Q: What is the target? Its sequence is: MRLVSQQASVKGKHLLINLYEAKHLTSCTYIEEQLERVVRLCGATLLDINIHSFGENQGVTGVAMLAESHISIHTWPENGFAAIDVFMCGDCDPENAVAPLEAAFEAKRIEVTCIHRGTVGNSEKALK

A: It is the S-adenosylmethionine decarboxylase proenzyme from Alteromonadaceae, the precursor of an enzyme of polyamine synthesis.

Q: Where does the binder sit? It is an antibody Fv that starts as: VH: DVQLQESGPSLVKPSQTLSLTCSVTGDARIINSLSWIRKFPGNRLEYMGYVLGRRKKYYNPSLKSRISITRDTSKNQYYLDLNSVTTEDTATYYCANYGLEYWGQGTLVTVSA VL: DIVLTQSPATLSVTPGNSVSLSCRASQSVNEDLHWYQQKSHESPRLLIKYADTLMSGIPSRFRGRGRGTRFRLSINSVETEDFGMYFCQQSNEYPWTFGGGTKLEIK

Modelled complex:
Amino acid sequence: MRLVSQQASVKGKHLLINLYEAKHLTSCTYIEEQLERVVRLCGATLLDINIHSFGENQGVTGVAMLAESHISIHTWPENGFAAIDVFMCGDCDPENAVAPLEAAFEAKRIEVTCIHRGTVGNSEKALK
Amino acid sequence: DVQLQESGPSLVKPSQTLSLTCSVTGDARIINSLSWIRKFPGNRLEYMGYVLGRRKKYYNPSLKSRISITRDTSKNQYYLDLNSVTTEDTATYYCANYGLEYWGQGTLVTVSA
Amino acid sequence: DIVLTQSPATLSVTPGNSVSLSCRASQSVNEDLHWYQQKSHESPRLLIKYADTLMSGIPSRFRGRGRGTRFRLSINSVETEDFGMYFCQQSNEYPWTFGGGTKLEIK
């Protein structure tokens, strides 16, 4: 009996976003605002958000907790660099975060890697 | 295209609780945040507090024992309760989103015997 | 609490001239300083966020600058629609606070 390959059940989509030559990397309030906006644009539900500053003119680290998973951020203003991950399951559109984050931090270069979480193996030809 | 509108009583007696509603309408995006701001006679503005997401709240310490900001997720409504009011709470009350980009029209609340 | 001192309290100007409004913070707020306009019987309108970022739909004659404790809002070639109150607001430290305002009026 042949096995029918179908799109694997995907429990989540995880975007890893690198922002280079970015600005606005030291303000907790600004970052909270941008993450709140991104959550709305992705169709997710914000449960809580905490941003920690490492000091005046220093970087921040933060997590937005979502009903659908999370967004995290860590910034290095000394390098103009921000690492952001957007992890969402359900009927959210995490790719809607990419353009707003690039614009909000005025990044000159952005790299995005998408990883599907909960996919069984790397072959659509087999069911276990 | 989000619209915010405050509603509630325009007159409240001293020692009572001031209760206001902010209704969110317009194109259907889920609103995850709301702020309350008030403007006293004489053009002084005071940031009262916000809710952000389901759990994160901030209240101005000057109001902390008296203020409560809540939401009804099913109605796209947010609420302000300010307990034990005095005539010094007479102000125009505004709701706005967290980033203060969108504001309601404001509602004047007078606290008088 | 961070005190924001706006000066002058009132500024009279003939349309077509340029003005600069000042906001001074009692301690550094980095770039976390925002500007609002409020006309009679209207809600505040956000003009500039984070010292120098002009909001969509705001005329380019408005410009913000500053960092730390000293900030300015410039209006190049004031138009009759620009008269009203202007407020600065900081979001660097809780509680968030507003300045006392500058009234821009016709000379």

A: It covers a glutamate-rich helix running through T29, E32, E33, E36 and R40, a neighbouring loop and strand from A44 to N50, and loops around S27 and N57. Target residues have no prefix, while H: and L: mark the antibody's heavy and light chains, each numbered sequentially. All structures and outcomes here come from computation, and none has been measured.

Q: How does H:G53D, in CDR-H2, fare?

A: It is predicted to be severely damaging. H:G53 only grazes L46 and L47, but the residues just after it hydrogen bond to the target strand, backbone to backbone. The aspartate variant yields no reliable pose, so its contacts are unknown. The loop may need glycine's flexibility, or may lack room for a charged side chain beside the leucines.

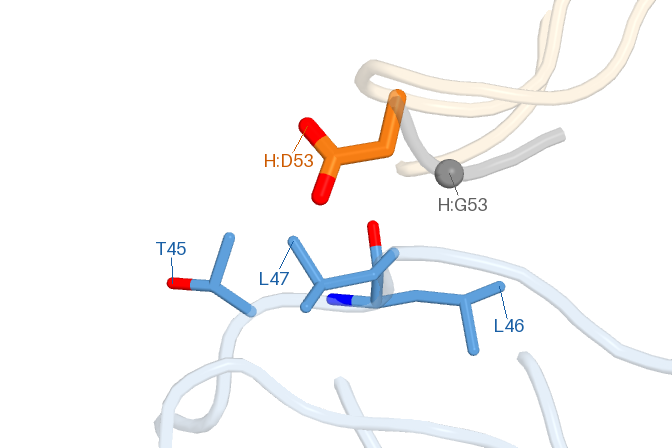
H:G53D is overlaid on the earlier design's pose near T45, L46 and L47, with the old side chain gray, the new one orange and target residues blue. Throughout, dashed lines are the polar contacts of just the one model drawn; the discussion ignores those that don't recur across predictions.

Q: What about H:R29N + H:N32Q, in CDR-H1?

A: The pair ranks higher, and this variant becomes the parent sequence. H:R29 has no stable contact, and the asparagine only brushes R40. H:N32 rests against E36, R40 and L46, whereas the longer glutamine lies on R40 and hydrogen bonds to the backbone of A44 and L46. Extra reach may help, as may removing a positive charge near R40, but neither mutation is tested alone.

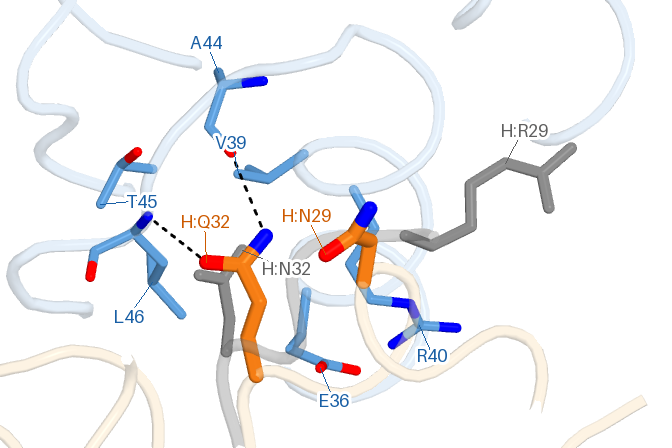
H:R29N + H:N32Q is shown with E36, V39, R40, A44, T45 and L46.

Q: What does L:Y94K do in CDR-L3?

A: It is predicted to be advantageous and is carried forward. The tyrosine hardly reaches E32, and the lysine makes no lasting contact with the target, so contacts do not explain the gain. A positive charge might suit the acidic helix from a distance.

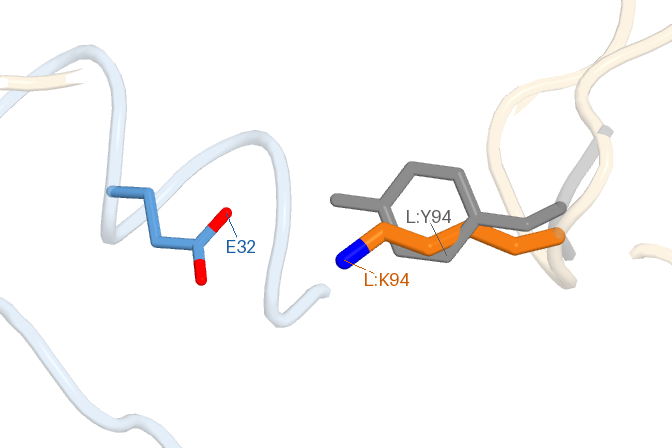
L:Y94K is shown with E32.

Q: And L:S91G, in the same loop?

A: This variant ranks far lower than the parent sequence. L:S91 hydrogen bonds to T29 through its backbone and also fits against it. Glycine keeps the bond but gives up the packing. The small side chain probably fills space at T29, and may also steady the loop.

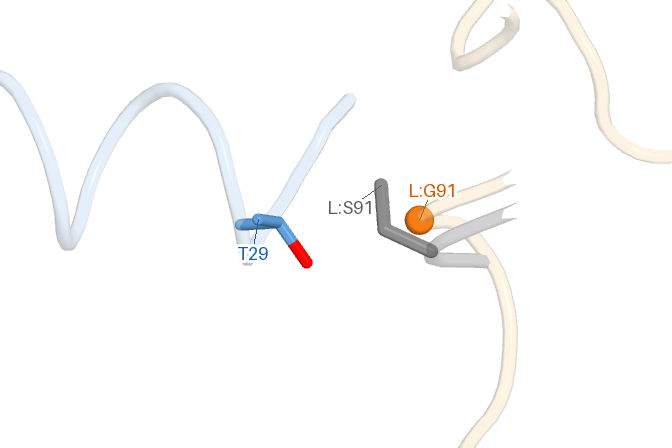
L:S91G is shown with T29.

Q: How does H:Y98R, in CDR-H3, compare?

A: It ranks lower. The tyrosine lies across E32 and E33 and hydrogen bonds to E32. Arginine forms salt bridges with E32 and E36, but no longer covers E33, and the backbone bond from H:Q32 to E36 disappears. A ring against the helix seems to be worth more here than complementary charge, perhaps because pairing charges means stripping water from them.

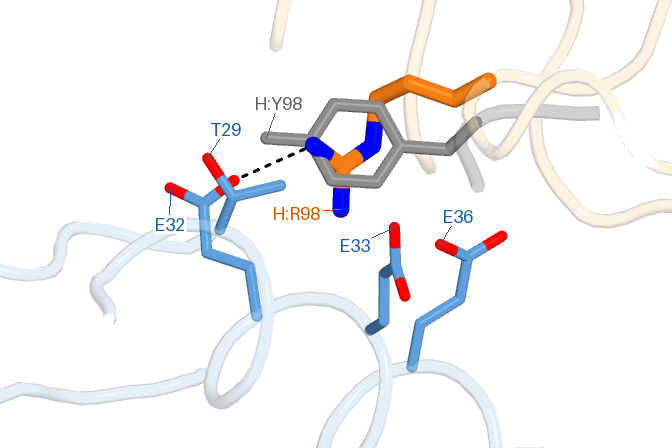
H:Y98R is shown with T29, E32, E33 and E36.

Q: What happens with H:G53D in the current parent sequence?

A: Again the prediction is severe damage. The glycine still sits at the very edge of L46 and L47, and aspartate again leaves the complex without a trustworthy pose. The mutations adopted in other loops do not make this one acceptable.

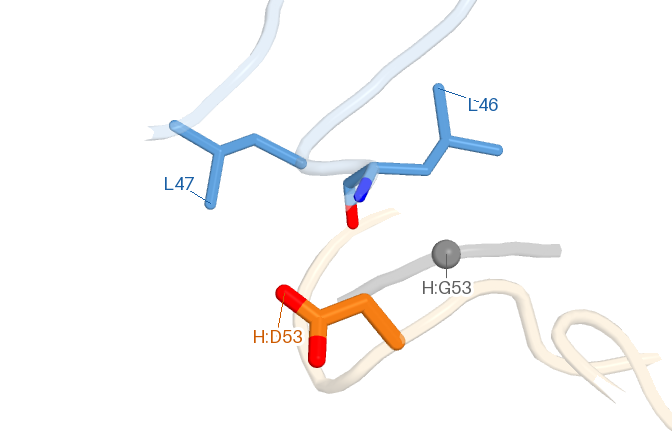
H:G53D is overlaid on the earlier design's pose near L46 and L47.

Q: What is the result of H:Y98F?

A: The variant ranks higher and takes over as the parent sequence. Removing the hydroxyl sacrifices the hydrogen bond to E32, but the ring stays on E32 and E33 and now also meets T29. Together with the arginine result, this suggests a spot that prefers a nonpolar ring. Even glutamates offer hydrocarbon stems to lean on.

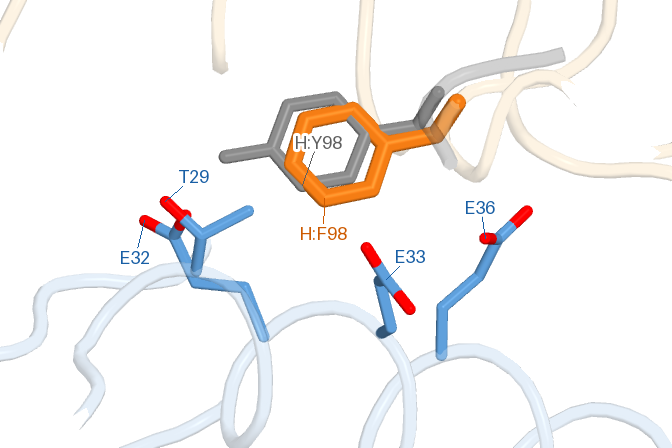
H:Y98F is shown with T29, E32, E33 and E36.

Q: What about H:R55H, in CDR-H2?

A: It is predicted to be tolerated, ranking about level, so arginine stays. Both residues bond to L47 backbone to backbone and rest on L47 and D48. A main-chain bond can survive a change of side chain, which probably accounts for the tie.

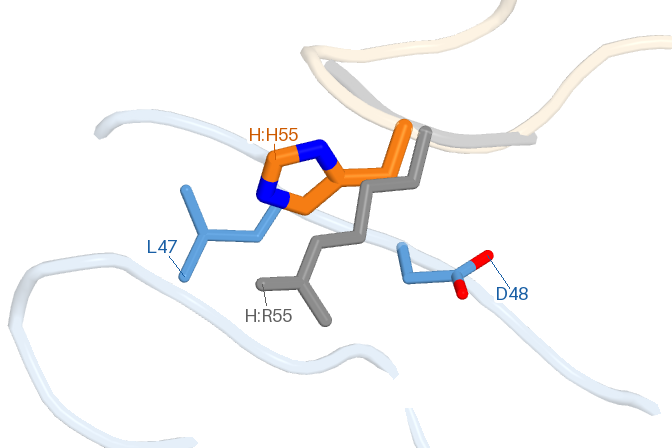
H:R55H is shown with L47 and D48.

Q: How does H:S33T fare in CDR-H1?

A: The prediction is that it is damaging. H:S33 hydrogen bonds to E36 through both its backbone and its side chain, while threonine merely presses against E36. A new backbone bond from H:I30 to R40 does not compensate. The added methyl group may crowd a close fit against the helix.

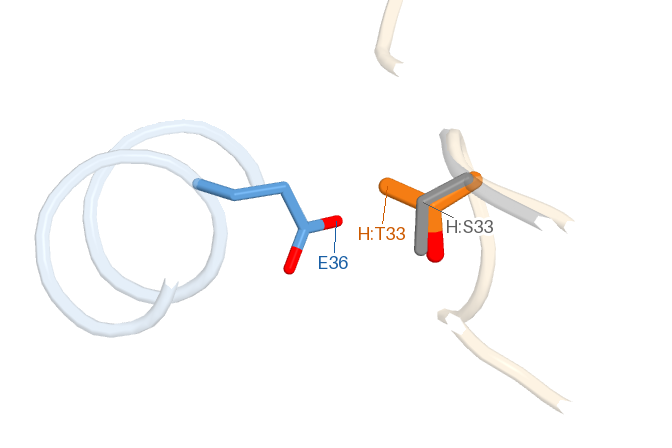
H:S33T is shown with E36.

Q: And H:S33Y?

A: That variant ranks far lower. Tyrosine contacts E32 and E36 and hydrogen bonds to E32, in place of serine's bonds to E36. Its neighbours suffer too: H:Q32 loses its bond to A44, H:L52 its contact with E36, and H:R54 its backbone bond with L46. As with threonine, size is the likely problem, and the ring appears to push nearby loops out of position.

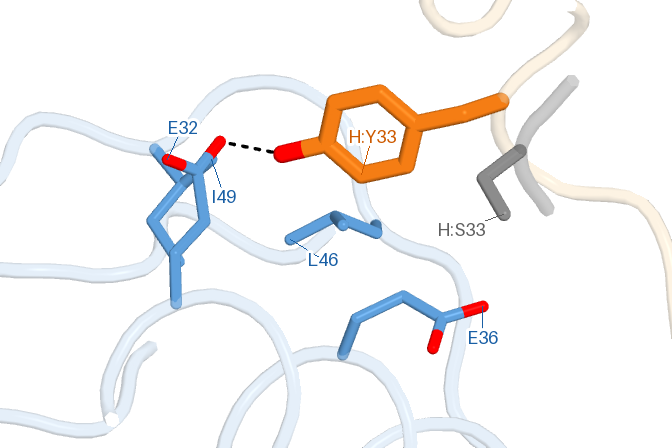
H:S33Y is shown with E32, E36, L46 and I49.

Q: What does H:G99Y do in CDR-H3?

A: It is predicted to be strongly damaging. Glycine only skims E33, whereas tyrosine lies against it and hydrogen bonds to its backbone and to R40. H:I30 also gains a bond to R40, but H:S33 loses its bonds to E36. The new contacts probably come at the price of disturbing how the heavy chain seats on the helix.

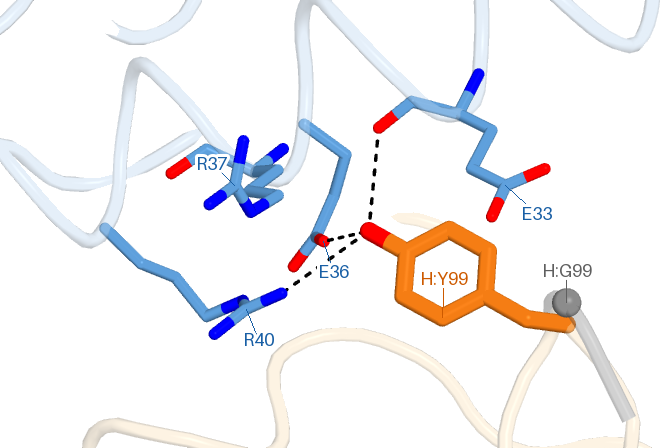
H:G99Y is shown with E33, E36, R37 and R40.

Q: How does H:L52I, in CDR-H2, turn out?

A: It ranks much lower. Leucine bridges helix and strand by touching E36, L46 and I49. Isoleucine retains L46 and I49 but misses E36, and H:S33 loses its backbone bond to E36, though it gains some packing there and H:I30 bonds to R40. The two side chains are equal in size, so isoleucine's branching nearer the backbone is the likely cause.

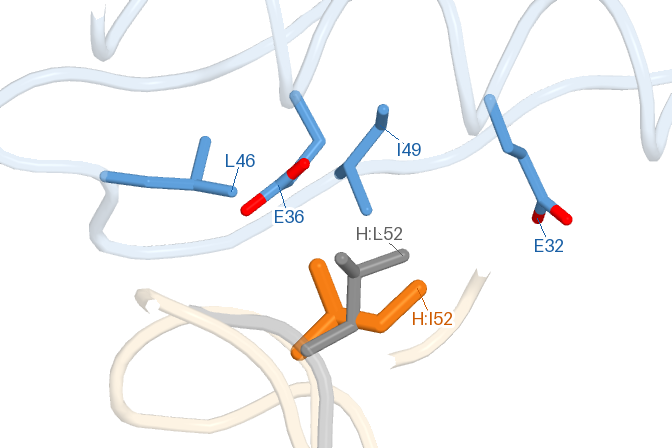
H:L52I is shown with E32, E36, L46 and I49.

Q: What about H:K56R, further along that loop?

A: The ranking is essentially unchanged, and lysine is kept. Both side chains lie on I49 and hydrogen bond to its backbone. Arginine exchanges lysine's bond to N50 for packing and a salt bridge with D48, and the H:I30 bond to R40 appears again. Either long, positive residue seems to suit this edge of the strand.

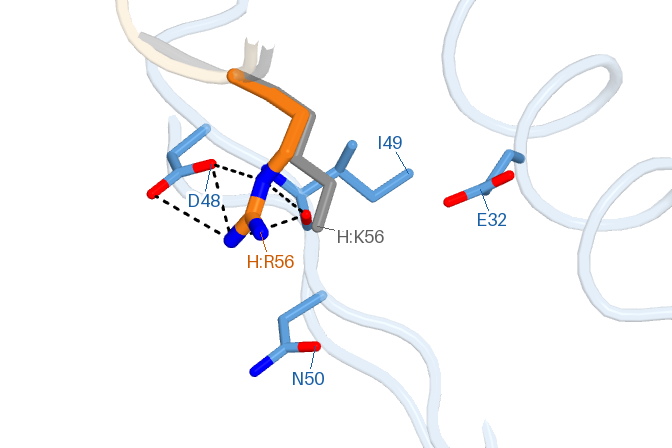
H:K56R is shown with E32, D48, I49 and N50.

Q: How does H:F98Y + L:S28Y, in CDR-H3 and CDR-L1, compare?

A: Together they are predicted to be damaging. H:Y98 regains the bond to E32 and loses the contact with T29. L:S28 is only just within reach of E56, while tyrosine leans on it and hydrogen bonds to N57. Elsewhere, H:I30 and L:N30 gain bonds to R40 and T26, and H:S33 loses its bonds to E36. The drop fits the earlier preference for H:F98, so it says little about L:S28Y by itself.

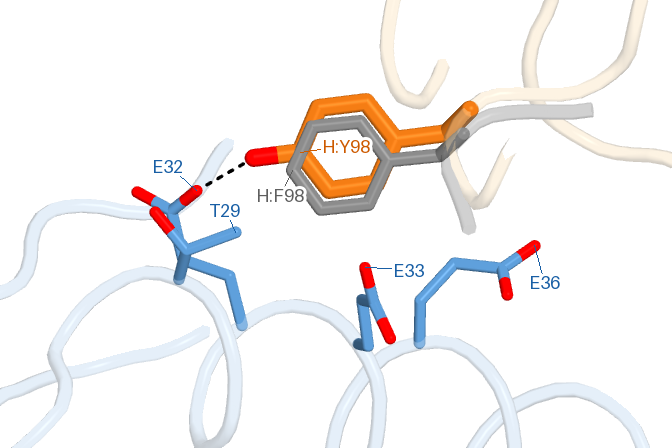
H:F98Y is shown with T29, E32, E33 and E36.

Q: What does L:Y50I do in CDR-L2?

A: It is predicted to be advantageous and enters the parent sequence. The tyrosine contacts Y30 and E33, hydrogen bonding to the backbone of Y30 and to E33. Isoleucine gives up those bonds and nestles against H24 and Y30. Meanwhile L:E31 gains a bond to H24, L:N30 a bond to T26, and H:K56 a salt bridge with E32, although H:S33 loses its backbone bond to E36. A compact hydrophobic residue may let the light chain settle closer to the H24 loop.

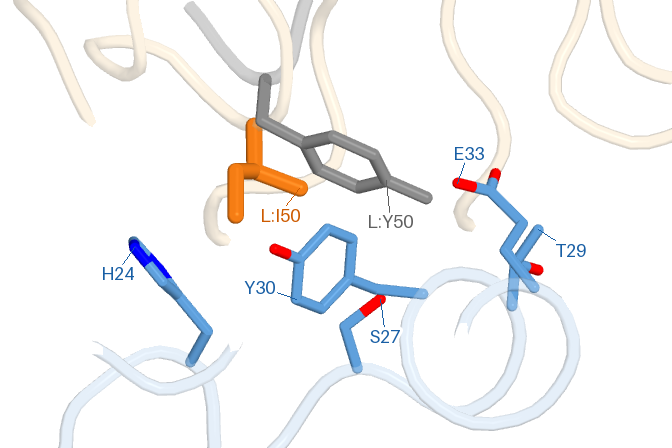
L:Y50I is shown with H24, S27, T29, Y30 and E33.

Q: Which design is best overall?

A: The one carrying H:R29N + H:N32Q + H:Y98F + L:Y50I + L:Y94K. It ranks far higher than the start and has a confidently predicted interface, though whether it really binds is unknown.

Its sequence is: VH: DVQLQESGPSLVKPSQTLSLTCSVTGDANIIQSLSWIRKFPGNRLEYMGYVLGRRKKYYNPSLKSRISITRDTSKNQYYLDLNSVTTEDTATYYCANFGLEYWGQGTLVTVSA VL: DIVLTQSPATLSVTPGNSVSLSCRASQSVNEDLHWYQQKSHESPRLLIKIADTLMSGIPSRFRGRGRGTRFRLSINSVETEDFGMYFCQQSNEKPWTFGGGTKLEIK

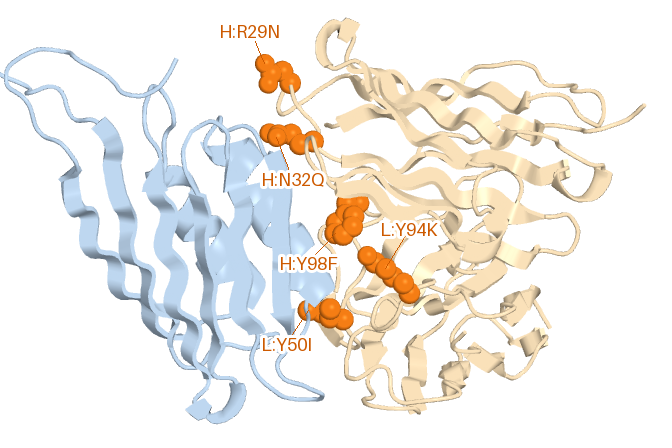
The whole final complex is shown with the target pale blue, the binder pale orange and the side chains that differ from the start as orange spheres.

Q: What does this target want from a binder?

A: The predictions favor close fit and nonpolar packing, even on the acidic helix. That means phenylalanine at H:98 over T29, E32 and E33, leucine at H:52 between E36, L46 and I49, and isoleucine at L:50 against H24 and Y30. Serine suits L:91, which meets T29 alongside L:W96, and H:33, which faces E36.

Polar contacts complete the modelled interface. H:R54 and H:R55 pair with the backbone around L47, with histidine also accepted at H:55, and H:56 takes lysine or arginine beside I49. H:Q32, favored together with H:N29, reaches the backbone of A44 and L46, while L:K49 pairs with E33. Lysine is preferred at L:94 without a direct contact.

The predictions argue against aspartate at H:G53, bulk at H:S33 or H:G99, isoleucine at H:L52, glycine at L:S91, and arginine or tyrosine in place of H:F98. An added hydrogen bond or salt bridge is not expected to pay if it disturbs the surrounding fit.